The patch of target covered by this binder was built from helices and their neighboring loops, with nonpolar side chains lying among polar and charged ones. It belongs to the mannitol-specific phosphotransferase enzyme IIA component from Bacillota, and the binder was a helical minibinder of 74 residues.

Target sequence: MKEILPLKNIKLGLTLADKEEAIKTAGRVLVENGYVDENYIDCMLQREEVVSTYIGSQVAIPHGVDGSQQYIKHSGLSFLQVPEGVSFGPGKEAKLLIGIAGKNDEHLEMLAKIAGLLGDEENIEKLVSAQSQEEVAALFEGVV

Starting binder: MKQENAYALADEVEILIEEAKESGGDYRYQYKYDLAEALLGILVEYYESSEDDDKEYKKALKARIEELKAMLNQ

Computed backbone of the complex, before any changes:
């Protein structure tokens, strides 16, 4: 059984040029570590154009459109910390990207658990300032 | 299972809205409204794309979504 957020899925200290690069990077972590097929990245880009996956408080949650589950091998998350931020639009600067691949019915459950974590801005601040993959993983223990 | 997950998300949206309202309009709590609105949008997309044949469930979920939309507009 694959771990939902293994340390190798956590990337800290990234510099990303734009929203497209950021979403592709979040998806690429999931591809490289065996969670999704490469086609899932296009689904994530498509999803962002329907309604942005930027959810405020410097956080985006890129994930694929409905019907993209065929490309998901295992449920999992990728985590990107971008200290300098990347723009998702006017007034929408993301410093955290949480890539989400939820197989079947797990998609909404994963979103609900992430919402609970992110509903406390103190947790967002801890994630933005985290200096190790272990610090990030500890904050996600109740989520995954 | 699927039904349970949709209601779990709806409950998180409601909690965020209630916490923001309890702040008395404090601008530092505005992000909770923004997060609630974003998550409600995801729930609406799920509802609109769902091919679930359970008419009673779909009706109940729609009513829940409309309740949350009303709460956001208050």
């Amino acid at each position: 059984m694959k771990e939902i957020l293994p340390l190798k899925n956590i990337k800290l200290g990234l510099t990303l040029a734009d929203k497209e690069e950021a979403i592709k990077t979040a998806g690429r972590v999931l591809v490289e570590n065996g969670y999704v097929d490469e086609n899932y990245i296009d689904c994530m880009l498509q999803r962002e154009e329907v309604v942005s996956t930027y959810i405020g408080s410097q956080v985006a949650i890129p994930h694929g459109v409905d019907g993209s589950q065929q490309y998901i091998k295992h449920s999992g998350l990728s985590f990107l910390q971008v200290p300098e931020g990347v723009s998702f639009g006017p007034g929408k600067e993301a410093k955290l990207l949480i890539g989400i691949a939820g197989k079947n019915d797990e998609h909404l459950e994963m979103l609900a658990k992430i919402a609970g974590l992110l509903g406390d801005e103190e947790n967002i601040e801890k994630l933005v300032s985290a200096q190790s993959q272990e610090e990030v993983a500890a904050l996600f223990e109740g989520v995954v | 299972m699927k039904q349970e997950n949709a209601y779990a998300l709806a409950d998180e949206v409601e909690i965020l809205i209630e916490e923001a309202k309890e702040s008395g309009g404090d601008y530092r709590y505005q992000y909770k409204y923004d997060l609630a609105e974003a998550l409600l949008g995801i729930l609406v997309e799920y509802y609109e794309s769902s091919e679930d044949d359970d008419k009673e469930y779909k009706k109940a979920l729609k009513a829940r979504i409309e309740e949350l939309k009303a709460m956001l507009n208050q």

All structures and binding effects described here are computed predictions, not laboratory measurements. Each mutant was built on the parent sequence, meaning the best design so far, and compared with it. Swaps always refer to the binder. The starting design had no reliable placement on the target.

A6Q, in the binder's first helix, ranked about level with the parent sequence. Trading a methyl group for a longer, polar side chain left the placement uncertain, and the swap was not kept.

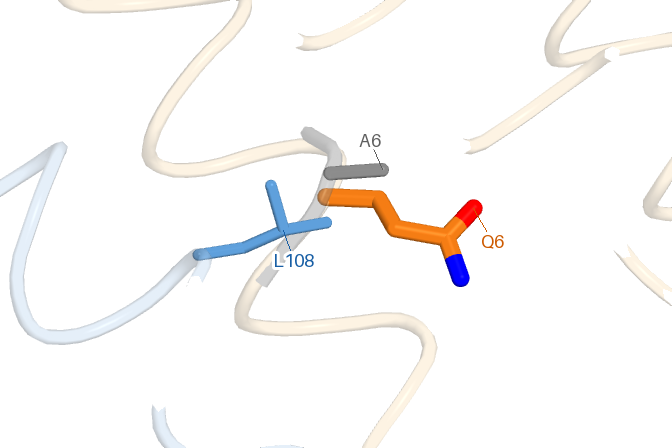
A6Q near target L108, with the old side chain in gray, the new one in orange and target residues in blue. Here and below, any dashes link polar atoms that lie close in one sampled model; the description keeps to bonds found in a majority of the models.

K2H+E12L+L16S scored below the parent sequence. These swaps removed two charges and moved a leucine along the first helix, but neither design docked convincingly, so contacts could not explain the drop.

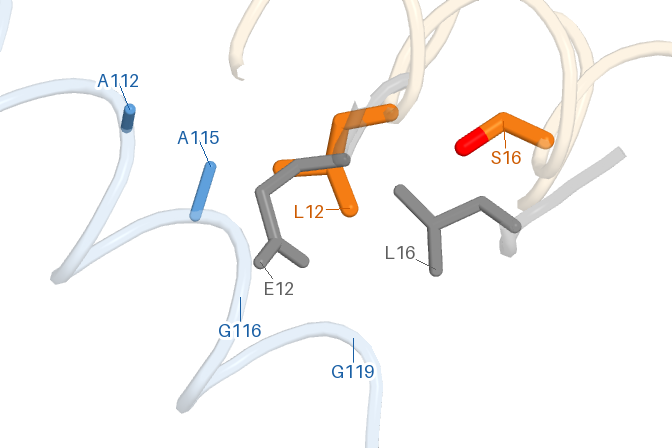
E12L and L16S with target A112, A115, G116 and G119.

E19D+D34F+L39Q ranked lower. It shortened an acid in the first helix, while the second gained an aromatic ring and lost a leucine. No dependable binding mode emerged.

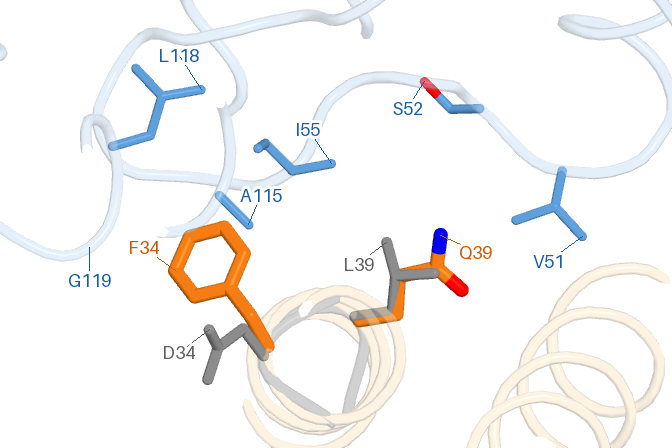
D34F and L39Q with target V51, I55, A115 and L118, the old binder overlaid on the new pose.

Y31I+K32L+E45D, all in the second helix, was predicted to impair binding. Two adjacent positions became aliphatic and an acid became shorter, with the binder's position still unresolved.

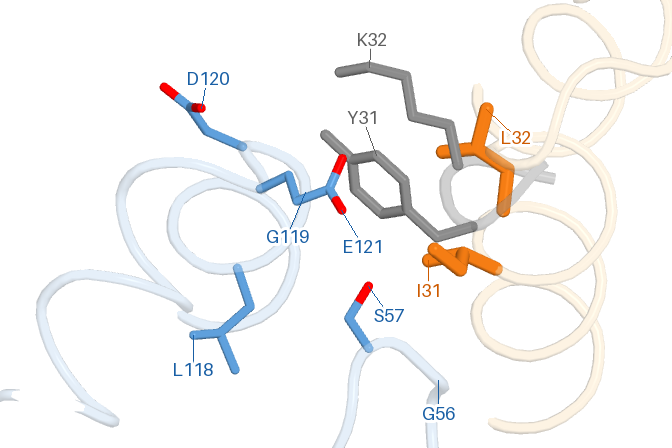
Y31I and K32L with target S57, L118, G119 and E121.

L39E on its own scored below the parent sequence. An acid in place of leucine may have spoiled a nonpolar part of the second helix, though there was no trustworthy complex to check.

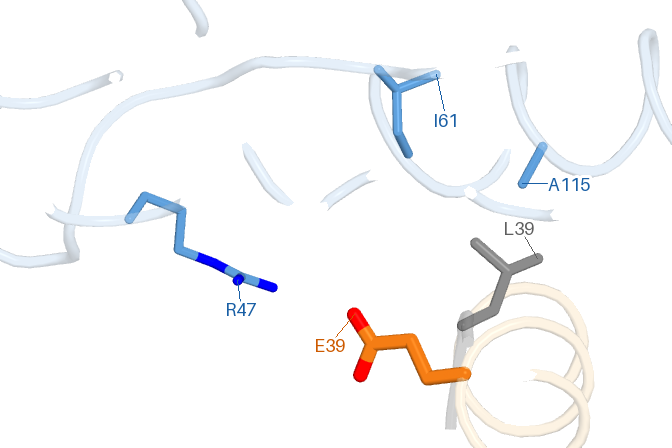
L39E with target R47, I61 and A115.

E12L+I42Y also ranked lower. A leucine on the first helix and a bulky ring on the second failed to settle the binder, and the starting design remained the parent sequence.

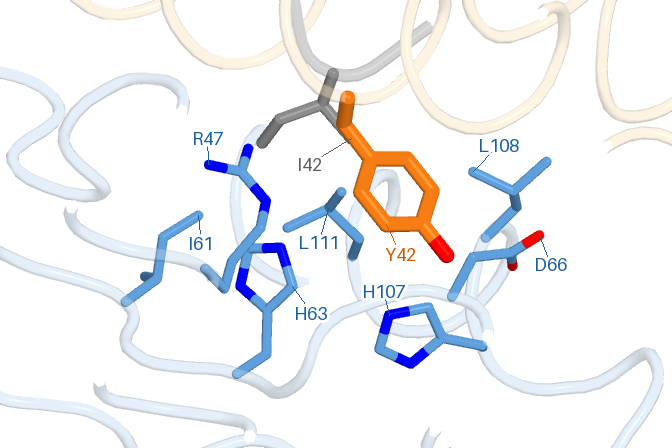
I42Y with target R47, I61, H63 and L111.

Y27R+Y31K was predicted to improve binding and became the parent sequence. The binder now adopted a defined position, with K31 on its second helix resting against target E121 and forming a salt bridge. R27, in a loop, made no lasting contact. The new charge pair was a plausible cause, although neither swap was tested alone.

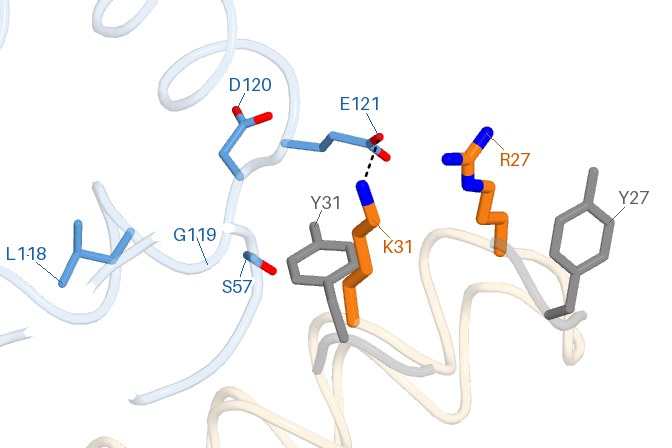
Y31K and Y27R with target S57, D120 and E121.

R28K+L35I+E67K ranked lower, and the placement became uncertain again. In the parent sequence, binder R28 had grazed target E121, L35 had lain against target I55 and L118, and E67 had no stable partner. Any of the three swaps could have contributed.

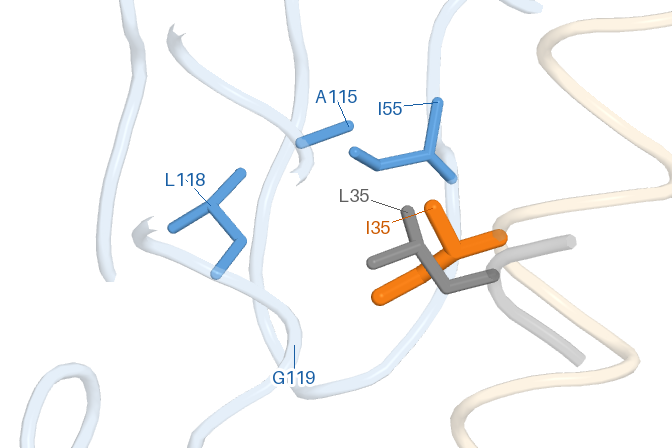
L35I with target I55, A115, L118 and G119.

N5Q+R27K+Y46D scored far below the parent sequence and had no reliable pose. Binder N5 had hydrogen-bonded to the backbone of target D105 and touched E109, while Y46 had leaned on target L108. R27 had no steady partner to lose. A short, charged aspartate is a poor match for leucine, which may account for part of the fall.

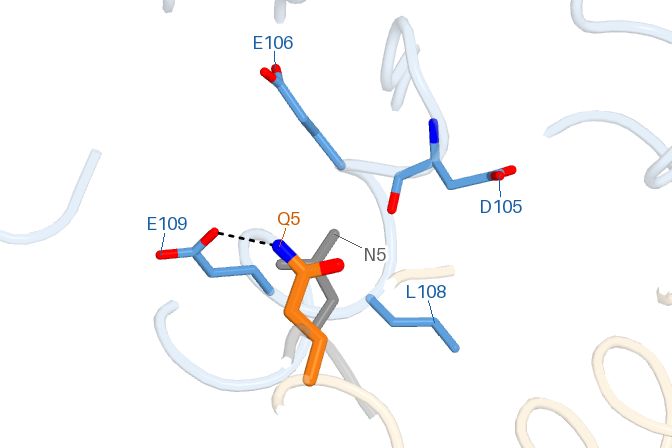
N5Q with target D105, E106, L108 and E109.

K2R+A8S+A38V ranked much lower, again without a defined placement. Binder K2 had formed a salt bridge with target D105, A8 had brushed A112, and A38 had sat against I55. Arginine preserved the charge, whereas valine added branched bulk that may have crowded I55.

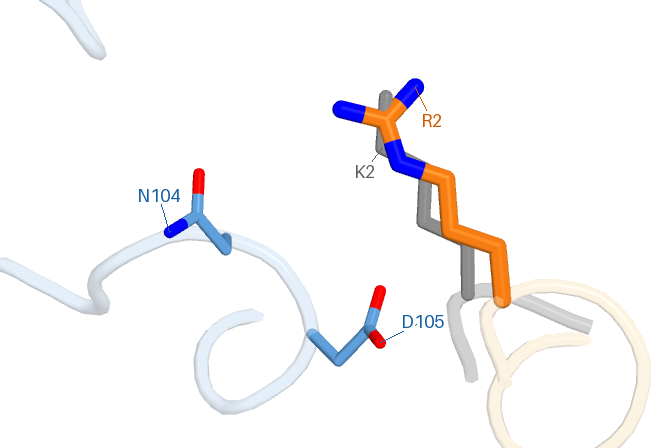
K2R with target N104 and D105.

N5Y+A8M+K31N was predicted to improve binding greatly and was carried forward. Y5 gave up the asparagine's backbone hydrogen bond but spread across target D105, E106, L108 and E109. M8 reached target E109, where alanine had only skimmed A112. N31 exchanged the salt bridge for hydrogen bonds to target S57 and E121.

Elsewhere, binder L35 gained contact with target A115, and binder E45 came near the like-charged D66 of the target. Broader packing and well-placed hydrogen bonds probably outweighed the losses, but the credit belonged to the set.

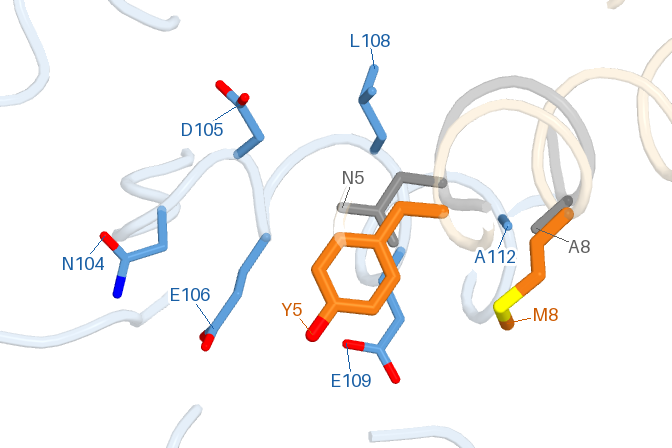
N5Y and A8M with target D105, E106, L108, E109 and A112.

N31S+D53E scored far below the new parent sequence. Serine still hydrogen-bonded to target E121 but no longer engaged S57, and binder Y5 slipped off target L108. The repulsion between binder E45 and target D66 disappeared without rescuing the mutant. Since loop position 53 had no steady target contact in either form, the shorter reach at 31 was the likelier cause.

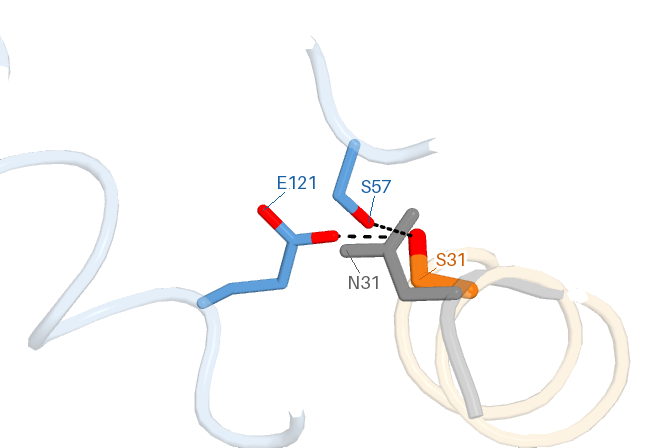
N31S with target S57 and E121.

K2H, this time alone, ranked higher and was kept. Lysine had rested against target N104, and histidine held that contact while adding a hydrogen bond to its backbone. The compact ring may have suited this loop better than a flexible chain. The same swap had earlier belonged to a lower-ranked mutant, with other swaps and an undocked parent.

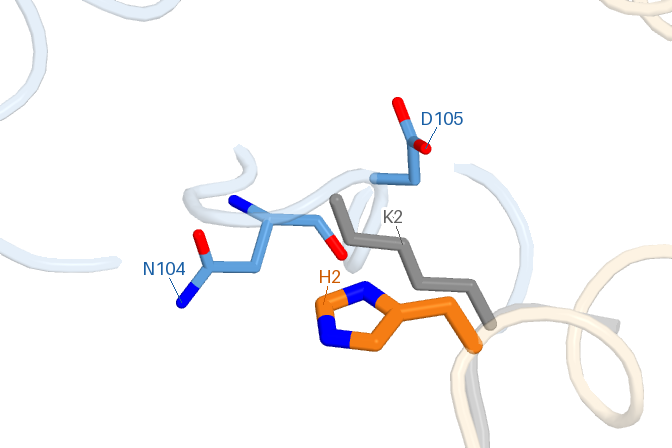
K2H with target N104 and D105.

Y5F+L35I+S49G was predicted to impair binding severely, and the pose became unreliable. Binder Y5 had covered the acidic stretch around target L108, L35 had touched I55, A115 and L118, and S49 had hydrogen-bonded to D66. Losing the tyrosine hydroxyl beside acidic residues, or adding a helix-weakening glycine, could each have hurt.

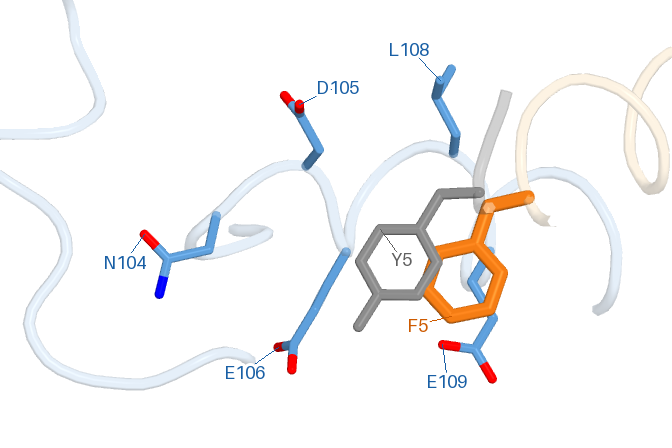
Y5F with target D105, E106, L108 and E109.

E12Q scored above the parent sequence and replaced it. Both side chains lay against target A112 and A115, so the contacts did not explain the gain. Glutamine keeps nearly the same shape without the charge, which likely made it easier to bury against alanines. Leucine here had appeared only in lower-ranked combinations, before the binder docked.

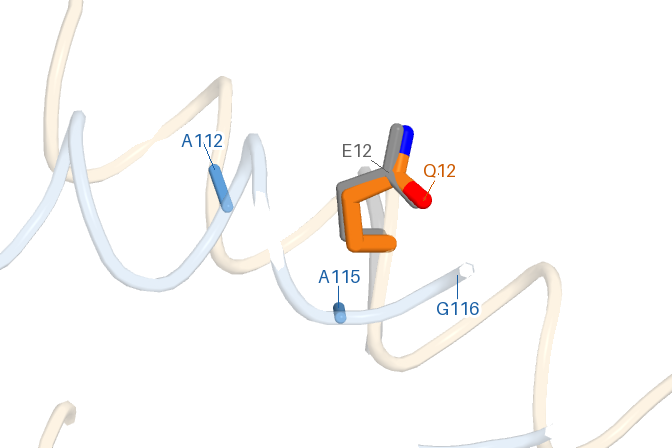
E12Q with target A112, A115 and G116.

R28K+L35I+A38G ranked higher and became the parent sequence. K28 only grazed target E121, where arginine now had no stable contact. I35 kept target I55 and L118, left A115, and picked up S57 and G119. G38 barely reached I55, while binder L39 and I42 moved onto it and L39 also met A115.

In exchange, binder K32 and S49 lost hydrogen bonds to the target's G119 backbone and D66, respectively, and I42 left target L111. Removing the methyl at 38 may have let the helix reseat around I55. L35I had featured in two lower-ranked mutants, once with R28K, so its value probably depended on its surroundings.

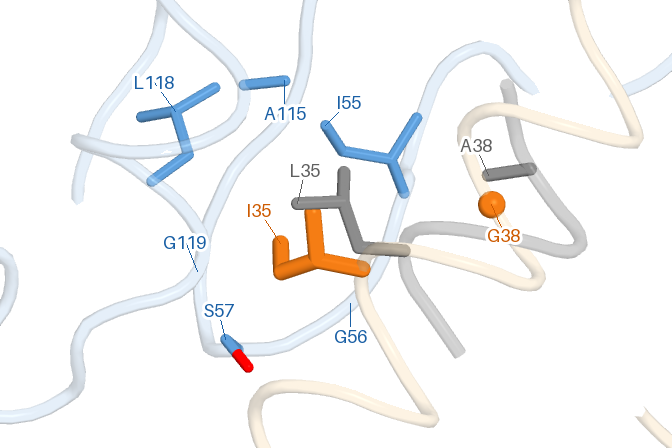
L35I and A38G with target I55, S57, A115, L118 and G119.

L39N scored far below the parent sequence and lost its defined placement. Leucine had packed against target I55 and A115, a nonpolar spot offering little to a short, polar amide. This agreed with the lower ranks of the earlier glutamate and glutamine mutants at 39.

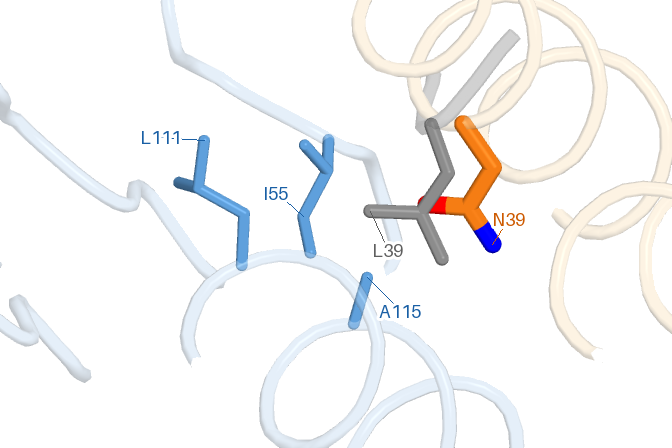
L39N with target I55, L111 and A115.

The best design overall was therefore the one produced by R28K+L35I+A38G. It ranked far above the start, had a confidently predicted interface, and carried K2H+N5Y+A8M+E12Q+Y27R+R28K+Y31N+L35I+A38G in total.

Final binder: MHQEYAYMLADQVEILIEEAKESGGDRKYQNKYDIAEGLLGILVEYYESSEDDDKEYKKALKARIEELKAMLNQ

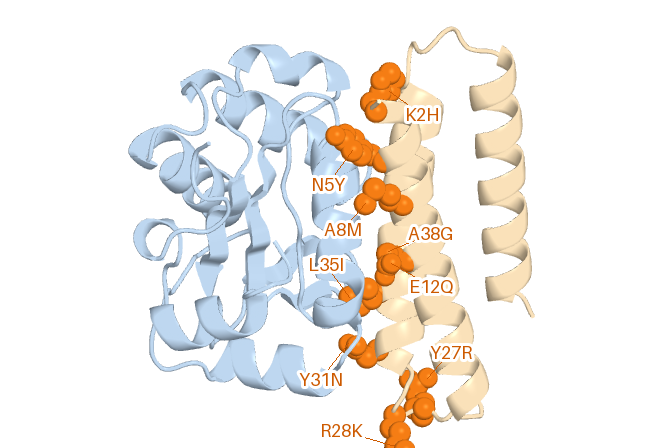
The final complex, with the target in pale blue, the binder in pale orange and side chains that differ from the start as orange spheres.

For this target, the predictions favored a nonpolar center supplied mainly by the binder's second helix. I35, L39 and I42 gathered around target I55, with I35 also reaching L118, L39 meeting A115, and I42 touching I61 and H63. Position 38 did best small. At the edges, N31 hydrogen-bonded to target S57 and the G119 backbone, E45 formed a salt bridge with target R47, and Y46 covered target L108.

On the first helix, the favored arrangement placed a histidine at 2 by the target's N104 and D105, a tyrosine at 5 across D105 to E109, a methionine at 8 on E109, a leucine at 9 on L111 and A112, and a neutral glutamine at 12 over A112 and A115.

The predictions argued most directly against a polar or charged residue at 39, and against keeping the acid at 12. Serine at 31, valine at 38, aspartate at 46 and phenylalanine at 5 also looked risky, although each was seen only alongside other swaps.